Target, a bacterial deazaflavin-dependent oxidoreductase of the nitroreductase family: MQWNPILANVVRGVTRLHATLYRVVGGKGLLGKNTLIVTTRGRKTGREVPTPLLYIAEGERLYIVASFGGSDTPPHWYRNLLVHPDVKVELGGATRGYRARSLNPEEAAPLWPKLKAMYPPYDSYQKKTTRVIPIVELSPL

Starting binder, a 70-residue minibinder: QFGALFIDFLREIVSSPKAMRKAARSREVQEPLEELMEALEEDDDDDEELRDALREFRRVFKAERAAYRQ

A model of the two together, with the target as the first chain:
């Protein structure tokens, strides 16, 4: 999967509708999925870009995965948070500030079993790409 | 990542009358839904599962919205 204007429009549309439905239907316990909305600041435009993502929690820290479905191209939200690491996280109807940090492989290794147990398709995504799929740690500000 | 979580989410909403009623009663859902439908019509990449899930959601959404308003 490669970025082009048509793919970008579809990704934007999916993201917008997903976030809208998450907010309207209620994110707190509907569907049994661990989902939050992370809002990153666009590295080119400065505009806020909300993205629904799966997460796991360890204490107050949250962990999200920049898999983009096993694509060799990282998602835009990941690139954005590398430049602007202070992000907003909407979880259970509350929005709070977090500091994002991309984990190194040693830090990521113990988290992968938990993430794959929560969402088994991550295993196949790792097999689809030669890119190291990052885990991002979100720490409360 | 792309599309798979969203497809699961759409199907769970379609399967939940309470969730679908919330979506249908909101003024915020229709515009993003139609914009995505239009974007997918112009996409010549074959993502049939996403298209099918979205069409099913739209069908049930429109039916529920019509029942609520009339």
């Amino acid at each position: 999967m490669q970025w082009n204007p048509i793919l970008a429009n579809v990704v934007r549309g999916v993201t917008r509708l997903h976030a809208t439905l998450y907010r309207v239907v209620g994110g707190k316990g509907l569907l049994g999925k661990n989902t939050l909305i992370v809002t990153t600041r666009g590295r080119k435009t400065g505009r806020e870009v909300p993205t629904p993502l799966l997460y796991i929690a360890e204490g107050e820290r949250l962990y999200i995965v920049a898999s983009f479905g096993g694509s060799d191209t990282p998602p835009h939200w990941y690139r954005n948070l590398l430049v602007h690491p202070d992000v907003k996280v909407e979880l259970g109807g509350a929005t709070r500030g977090y500091r994002a940090r991309s984990l190194n492989p040693e830090e990521a290794a113990p988290l992968w079993p938990k993430l794959k147990a929560m969402y088994p398709p991550y295993d196949s995504y790792q097999k689809k790409t030669t890119r190291v799929i990052p885990i991002v740690e979100l720490s409360p500000l | 990542q792309f599309g798979a979580l969203f497809i699961d989410f759409l199907r769970e909403i379609v399967s939940s009358p309470k969730a679908m009623r919330k979506a249908a009663r909101s003024r915020e859902v229709q515009e993003p839904l139609e914009e995505l439908m239009e974007a997918l019509e112009e996409d010549d990449d074959d993502d049939e599962e996403l298209r099918d899930a979205l069409r099913e959601f739209r069908r049930v959404f429109k039916a529920e919205r019509a029942a609520y308003r009339q």

The site centres on a target helix that presents V10, V11, G13, V14, R16, L17, H18, L21, Y22 and V25. Around it lie L31, the strand residues T35 and P52 to L54, and F68, Y119, Y125 and K128. The binder meets this largely hydrophobic surface mainly with its N-terminal loop and helices 1 and 3. All structures and outcomes described here are model predictions, not experimental measurements.

Each trial is compared with the parent, the best design up to that point. Edits are always to the binder, and target residues are marked as such.

Trial 1 is F9V+K22V. In the parent, F9 of helix 1 rests on target H18, L21 and Y22, and K22 of helix 2 lies against target V25. Computed binding goes down. V9 touches target L31 instead, while V22 shifts to target V24 and L30. The new contacts may not make up for those given up, though the cost cannot be assigned to either edit.

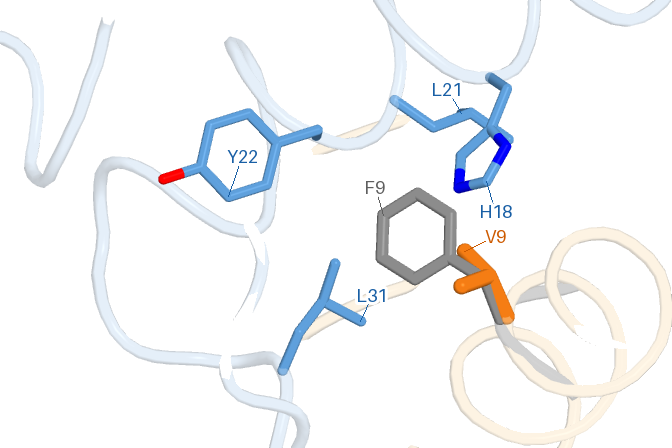
F9V with target H18, L21, Y22 and L31; close-ups show the old side chain in gray, the new one in orange and target residues in blue. Dashes in these pictures mark polar contacts in a single prediction; a bond that most other predictions lack is treated as absent in the text.

Trial 2 is F2Y+F57H. F2, in the N-terminal loop, contacts target M1, V10, V11, V14 and F68, and F57 of helix 4 touches target L21. The variant comes out behind in the prediction. Y2 keeps target V11 and F68 and adds L7 but loses the rest, while H57 stays on target L21. Both edits bring polar groups to nonpolar surfaces, a plausible cost.

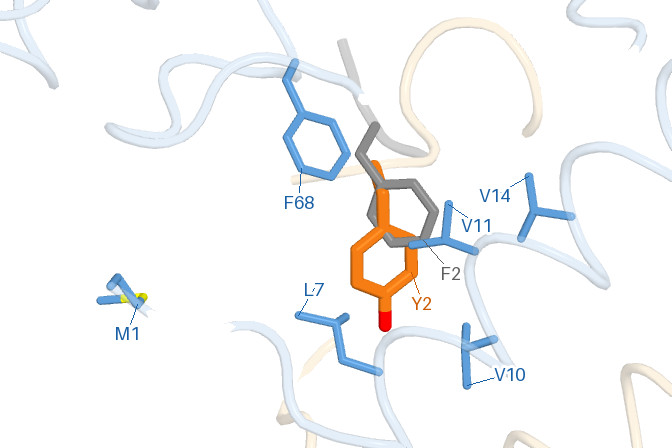
F2Y with target M1, L7, V10, V11, V14 and F68.

Trial 3, F6W+F9H, changes neighbouring rings on helix 1. F6 sits on target V14, L17 and H18, and F9 on target H18, L21 and Y22. The pair underperforms badly in silico, and the model cannot place the binder reliably. A bulkier ring at 6 or a more polar one at 9 could disturb this face, but neither is tested alone.

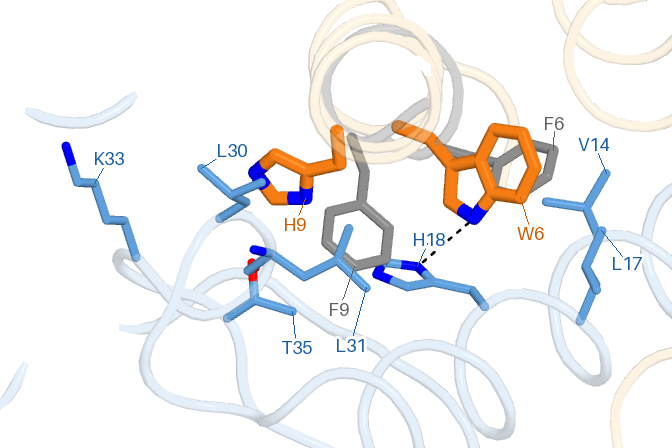
F6W+F9H with target V14, L17, H18, L30, L31, K33 and T35.

Trial 4 is D8N+E12P, both in helix 1. D8 only grazes target K33 and Y119, while E12 lies against target L31. Together the edits are predicted to diminish binding. N8 now touches target L31, and P12 makes no lasting contact. Proline lacks the backbone NH that a helix needs, so distortion of helix 1 is a likely contributor.

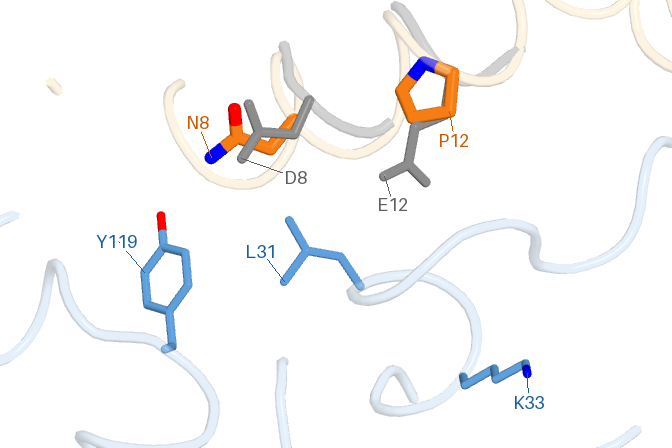
D8N+E12P with target L31, K33 and Y119.

Trial 5, E56D, shortens a helix 4 residue that has no persistent contact with the target. Computed binding is essentially unchanged, and the parent stays. D56 also keeps clear of the target, so swapping one acid for another probably leaves the interface undisturbed.

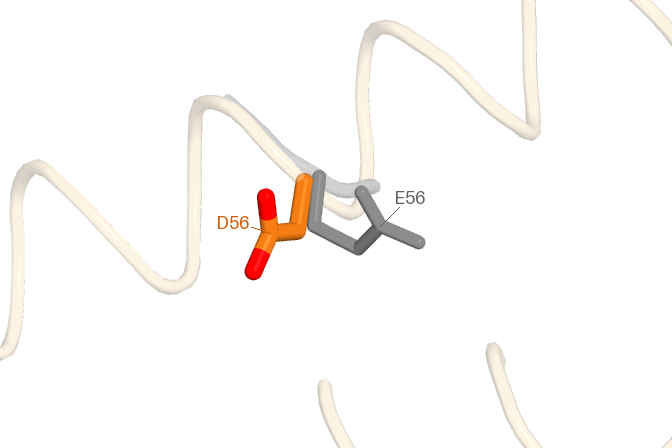
E56D, with no target residue near enough to be drawn.

Trial 6 is L40M+D43P. L40 of helix 3 touches target V10, and D43, in the following loop, lies on target I6 and V10. Computed binding goes down sharply, with no dependable placement of the binder. Proline may force an unsuitable backbone shape just beyond the helix, although the methionine could share the blame.

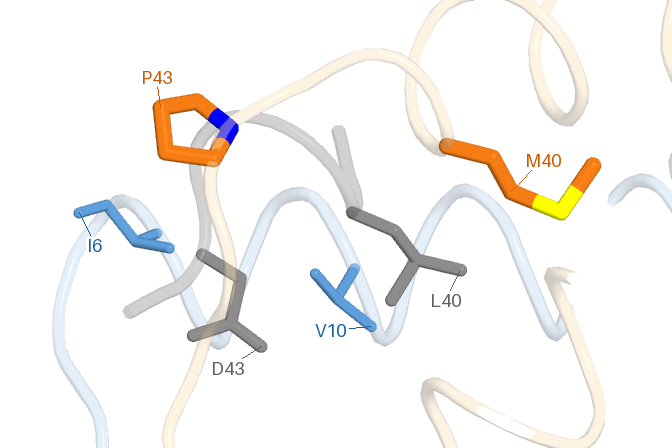
L40M+D43P, overlaid on the parent's pose, with target I6 and V10.

Trial 7 is F2M+L10W. F2 occupies the target patch around V10, V11, V14 and F68, whereas L10 of helix 1 merely brushes target L21. The variant underperforms in silico. M2 touches target V11 and P52, and W10 reaches target L17. D8 gains a hydrogen bond to target Y119, but L5 leaves target H18 and F6 leaves target L17, suggesting that helix 1 has shifted to a poorer fit.

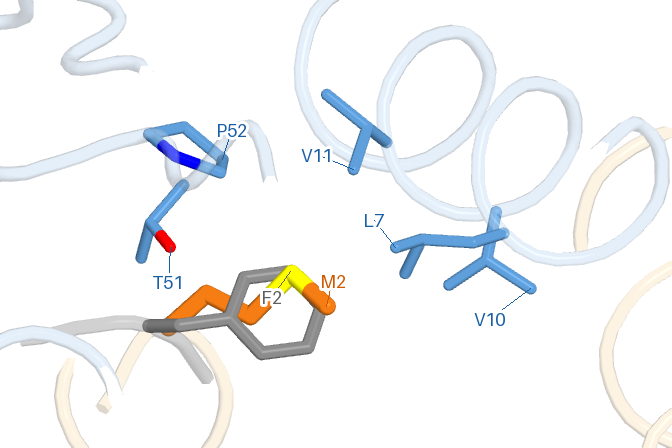
F2M, with the parent overlaid on the variant's pose, beside target L7, V10, V11, T51 and P52.

Trial 8, L36M, alters a helix 3 residue that faces target G13 and V14. The variant comes out level in the prediction and is not kept. M36 retains those contacts and extends to target V10 and L17. The flexible chain seems to fit, but touching more of the target brings no evident benefit.

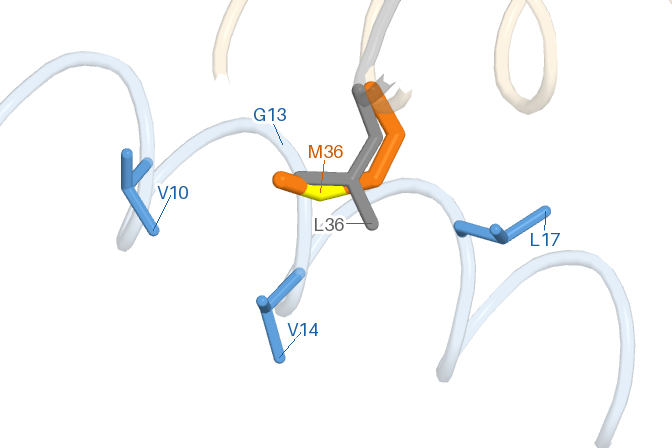
L36M with target V10, G13, V14 and L17.

Trial 9 is L10F alone, replacing the leucine that skims target L21. It is predicted to diminish binding greatly. F10 settles on target L17 and L21, and E12 gains a hydrogen bond to the backbone of target L31, but F9 loses target Y22 and K22 loses target V25. As with W10, an aromatic ring here appears to gain its contacts by displacing other parts of the binder.

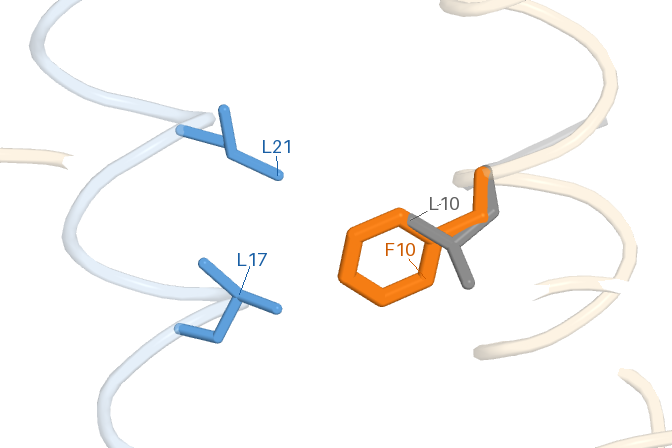
L10F with target L17 and L21.

Trial 10 is A4F+L33G. A4 of helix 1 lightly touches target Y119 and Y125, and L33 of helix 3 rests on target L17. The variant comes out far behind in the prediction, and its position on the target is uncertain. The phenylalanine may crowd the target tyrosines, while glycine removes a hydrophobic contact and tends to weaken helices. Either could account for the result.

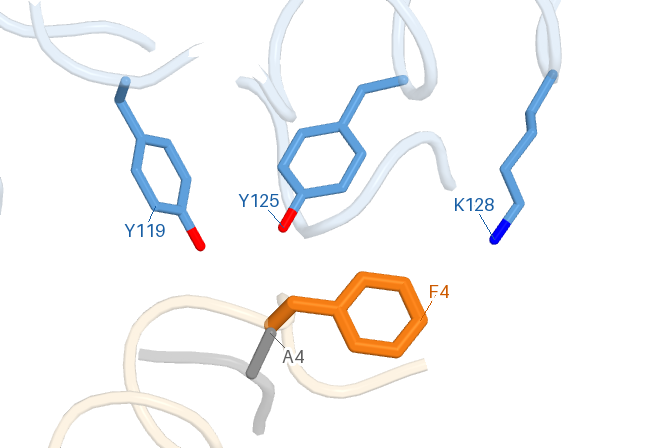
A4F with target Y119, Y125 and K128.

Trial 11, L50Y, changes a helix 4 residue in marginal contact with target V10 and V14. Computed binding goes down. Y50 makes firmer contact with target V14, so the contacts do not explain the loss. The larger, more polar side chain may sit poorly among the binder's own helices.

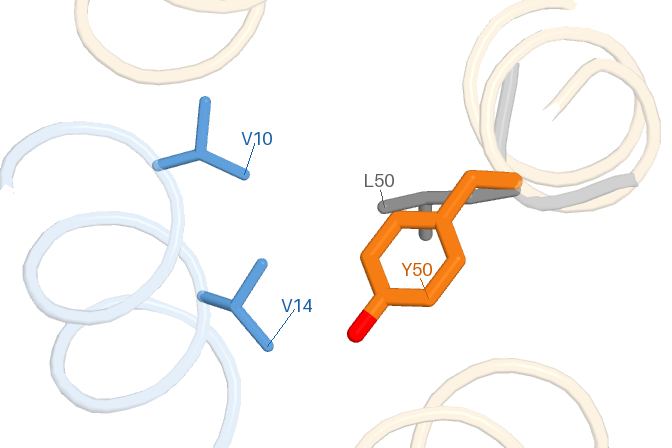
L50Y with target V10 and V14.

Trial 12 is I13V+L33M. I13 of helix 1 lies on target L21, and L33 on target L17. The variant performs about as well as the parent in silico and is set aside. V13 leaves target L21 and just grazes target V25, while M33 holds on to target L17. These conservative hydrophobic swaps appear to be tolerated, at least together.

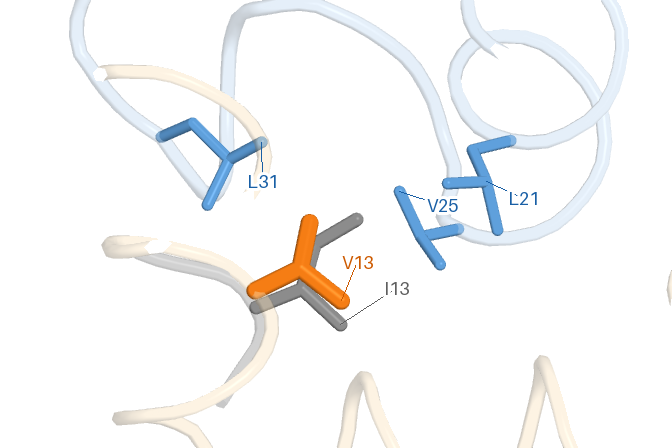
I13V with target L21, V25 and L31.

Trial 13 is F2T alone, replacing the ring that contacts target M1, V10, V11, V14 and F68. The edit is predicted to diminish binding. T2 retains only a faint contact with target V11. A short, polar side chain presumably leaves this patch uncovered, and with Y2 and M2 the result suggests that phenylalanine's shape and nonpolar character suit the position.

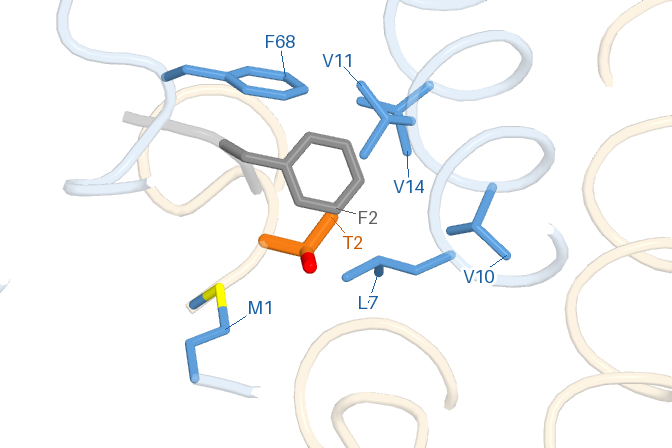
F2T with target M1, L7, V10, V11, V14 and F68.

Trial 14 is L5F+D43Y. L5 of helix 1 touches target H18 and L54, and D43 lies on target I6 and V10. Computed binding goes up, and the variant becomes the parent. F5 keeps the leucine's contacts, adds target L31, T35 and L53, and forms a backbone hydrogen bond to target Y119. Y43 covers target I6, L7 and V10, while F2 lets go of target V14. F5 probably fills its recess more completely, and Y43 replaces a charge on a hydrophobic surface with a ring, but their shares of the gain are unknown.

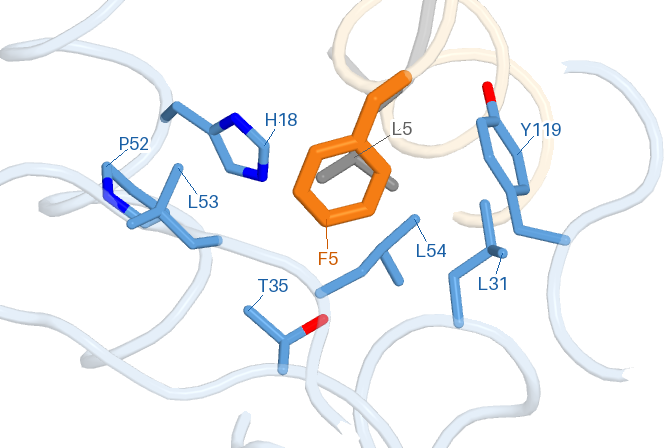
L5F with target H18, L31, T35, P52, L53, L54 and Y119.

Trial 15 is Q1S+G3F, in the N-terminal loop. Q1 brushes target G69 and K128, and G3 has no regular contact. The variant outperforms the parent in silico and replaces it. S1 touches the target as lightly as Q1 did. F3 lands on target V10, V11 and V14, while F2 gives up target V10 and V11 and picks up S71. The likely benefit is that neighbouring rings now cover more surface between them, though G3F is not tested alone.

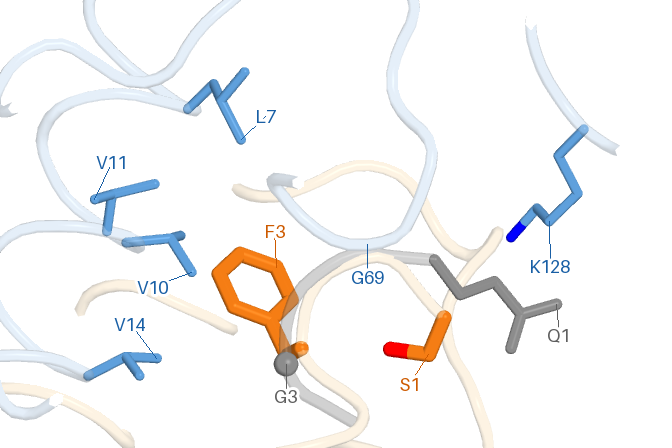
Q1S+G3F with target L7, V10, V11, V14, G69 and K128.

Trial 16 is F9T+L36A. F9 rests on target H18, L21 and Y22, and L36 on target G13 and V14. Computed binding holds roughly steady, so the parent is retained. T9 hydrogen-bonds to target H18 and touches target L31, whereas A36 scarcely reaches the target. I13 also gains target L31, and K22 bonds to the backbone of target V25. These gains may offset the lost packing, so a ring at 9 does not seem essential in this parent.

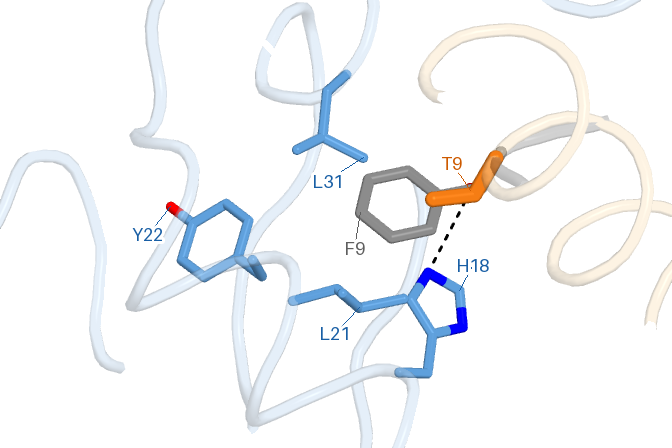
F9T with target H18, L21, Y22 and L31.

Trial 17 is K22A+V29Y. K22 lies along target V25, and V29 of helix 3 touches target L21. This pair comes out behind in the prediction. A22 only skims target V24, and Y29 contacts target T20 and L21. Farther away, A4 loses target Y125, E12 loses target G29, and the hydrogen bond that D8 makes to target Y119 in this parent disappears. The edits may tilt the binder enough to loosen helix 1.

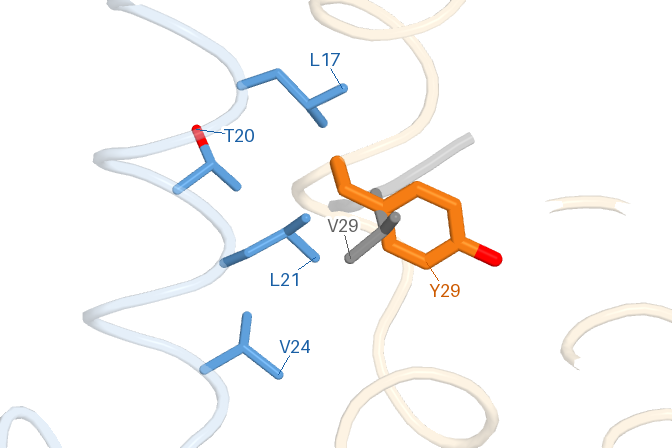
V29Y with target L17, T20, L21 and V24.

Trial 18 is F5P+D8A. F5 fills the recess lined by target H18, L31, T35, L53 and L54, and both its backbone and D8 hydrogen-bond to target Y119. The variant underperforms by a wide margin in silico. P5 touches only target L54 and Y119, A8 makes no sustained contact, and both hydrogen bonds are gone. F2 also leaves target S71, and A4 leaves target Y125. Losing the ring and the polar links together probably unseats the start of helix 1.

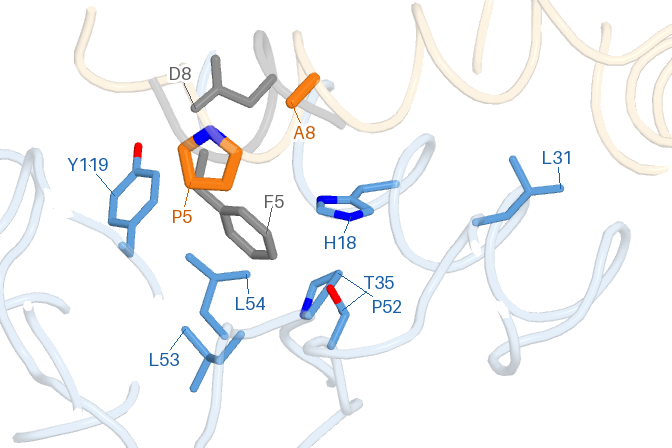
F5P+D8A with target H18, L31, T35, P52, L53, L54 and Y119.

Trial 19, A4G, removes a methyl group that lies against target Y125. It is predicted to boost binding and is kept. G4 only grazes target Y119 and Y125, and binder K18 comes near the like-charged target K28, so the contacts offer no clear explanation. Glycine may relieve crowding or give the backbone useful freedom. Limited room here would also fit the result with A4F.

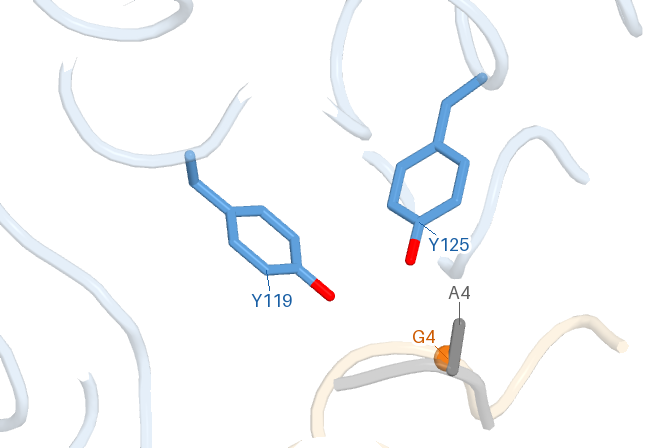
A4G with target Y119 and Y125.

The best design carries Q1S+G3F+A4G+L5F+D43Y. It comes out far ahead of the starting binder in the prediction, and its interface is modelled with confidence.

Final binder: SFFGFFIDFLREIVSSPKAMRKAARSREVQEPLEELMEALEEYDDDDEELRDALREFRRVFKAERAAYRQ

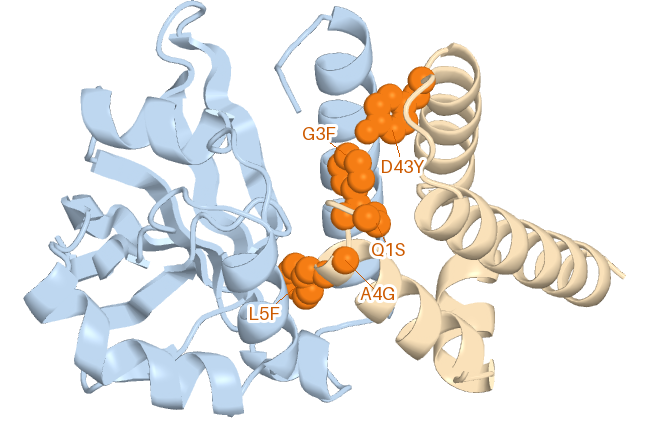
The final complex, with the target in pale blue, the binder in pale orange and side chains that differ from the start as orange spheres.

For this target, the predictions favor aromatic side chains along the binder's N-terminal stretch. F2 lies by target M1, F68, G70 and S71, F3 covers target V10, V11 and V14, F5 fills the recess between target H18 and L54, and F6 sits on target V14, L17 and H18. Glycine is preferred to alanine at 4. Along and beyond helix 3, L33, L36 and L40 continue the hydrophobic face, ending with Y43 on target I6, L7 and V10. Support is most direct for F2 and G4, where single edits make the comparison.

Polar contacts border this face in the final model. D8 and the F5 backbone hydrogen-bond to target Y119, the S1 backbone to target K128, and E12 to the backbone of target L30 and L31. E31 and E35 form salt bridges with target R16, though neither is varied. There is some latitude at 9, 13, 33, 36 and 56, with T9 tolerated alongside A36.

The predictions argue against aromatic rings at 10, tyrosine at 50 and threonine at 2. Less certainly, because the edits come in pairs, they disfavor proline at 5, 12 or 43, glycine at 33, larger rings at 4, 6 or 29, and shortening K22. Added bulk appears most useful where it covers open hydrophobic surface and leaves helix 1 seated against the target.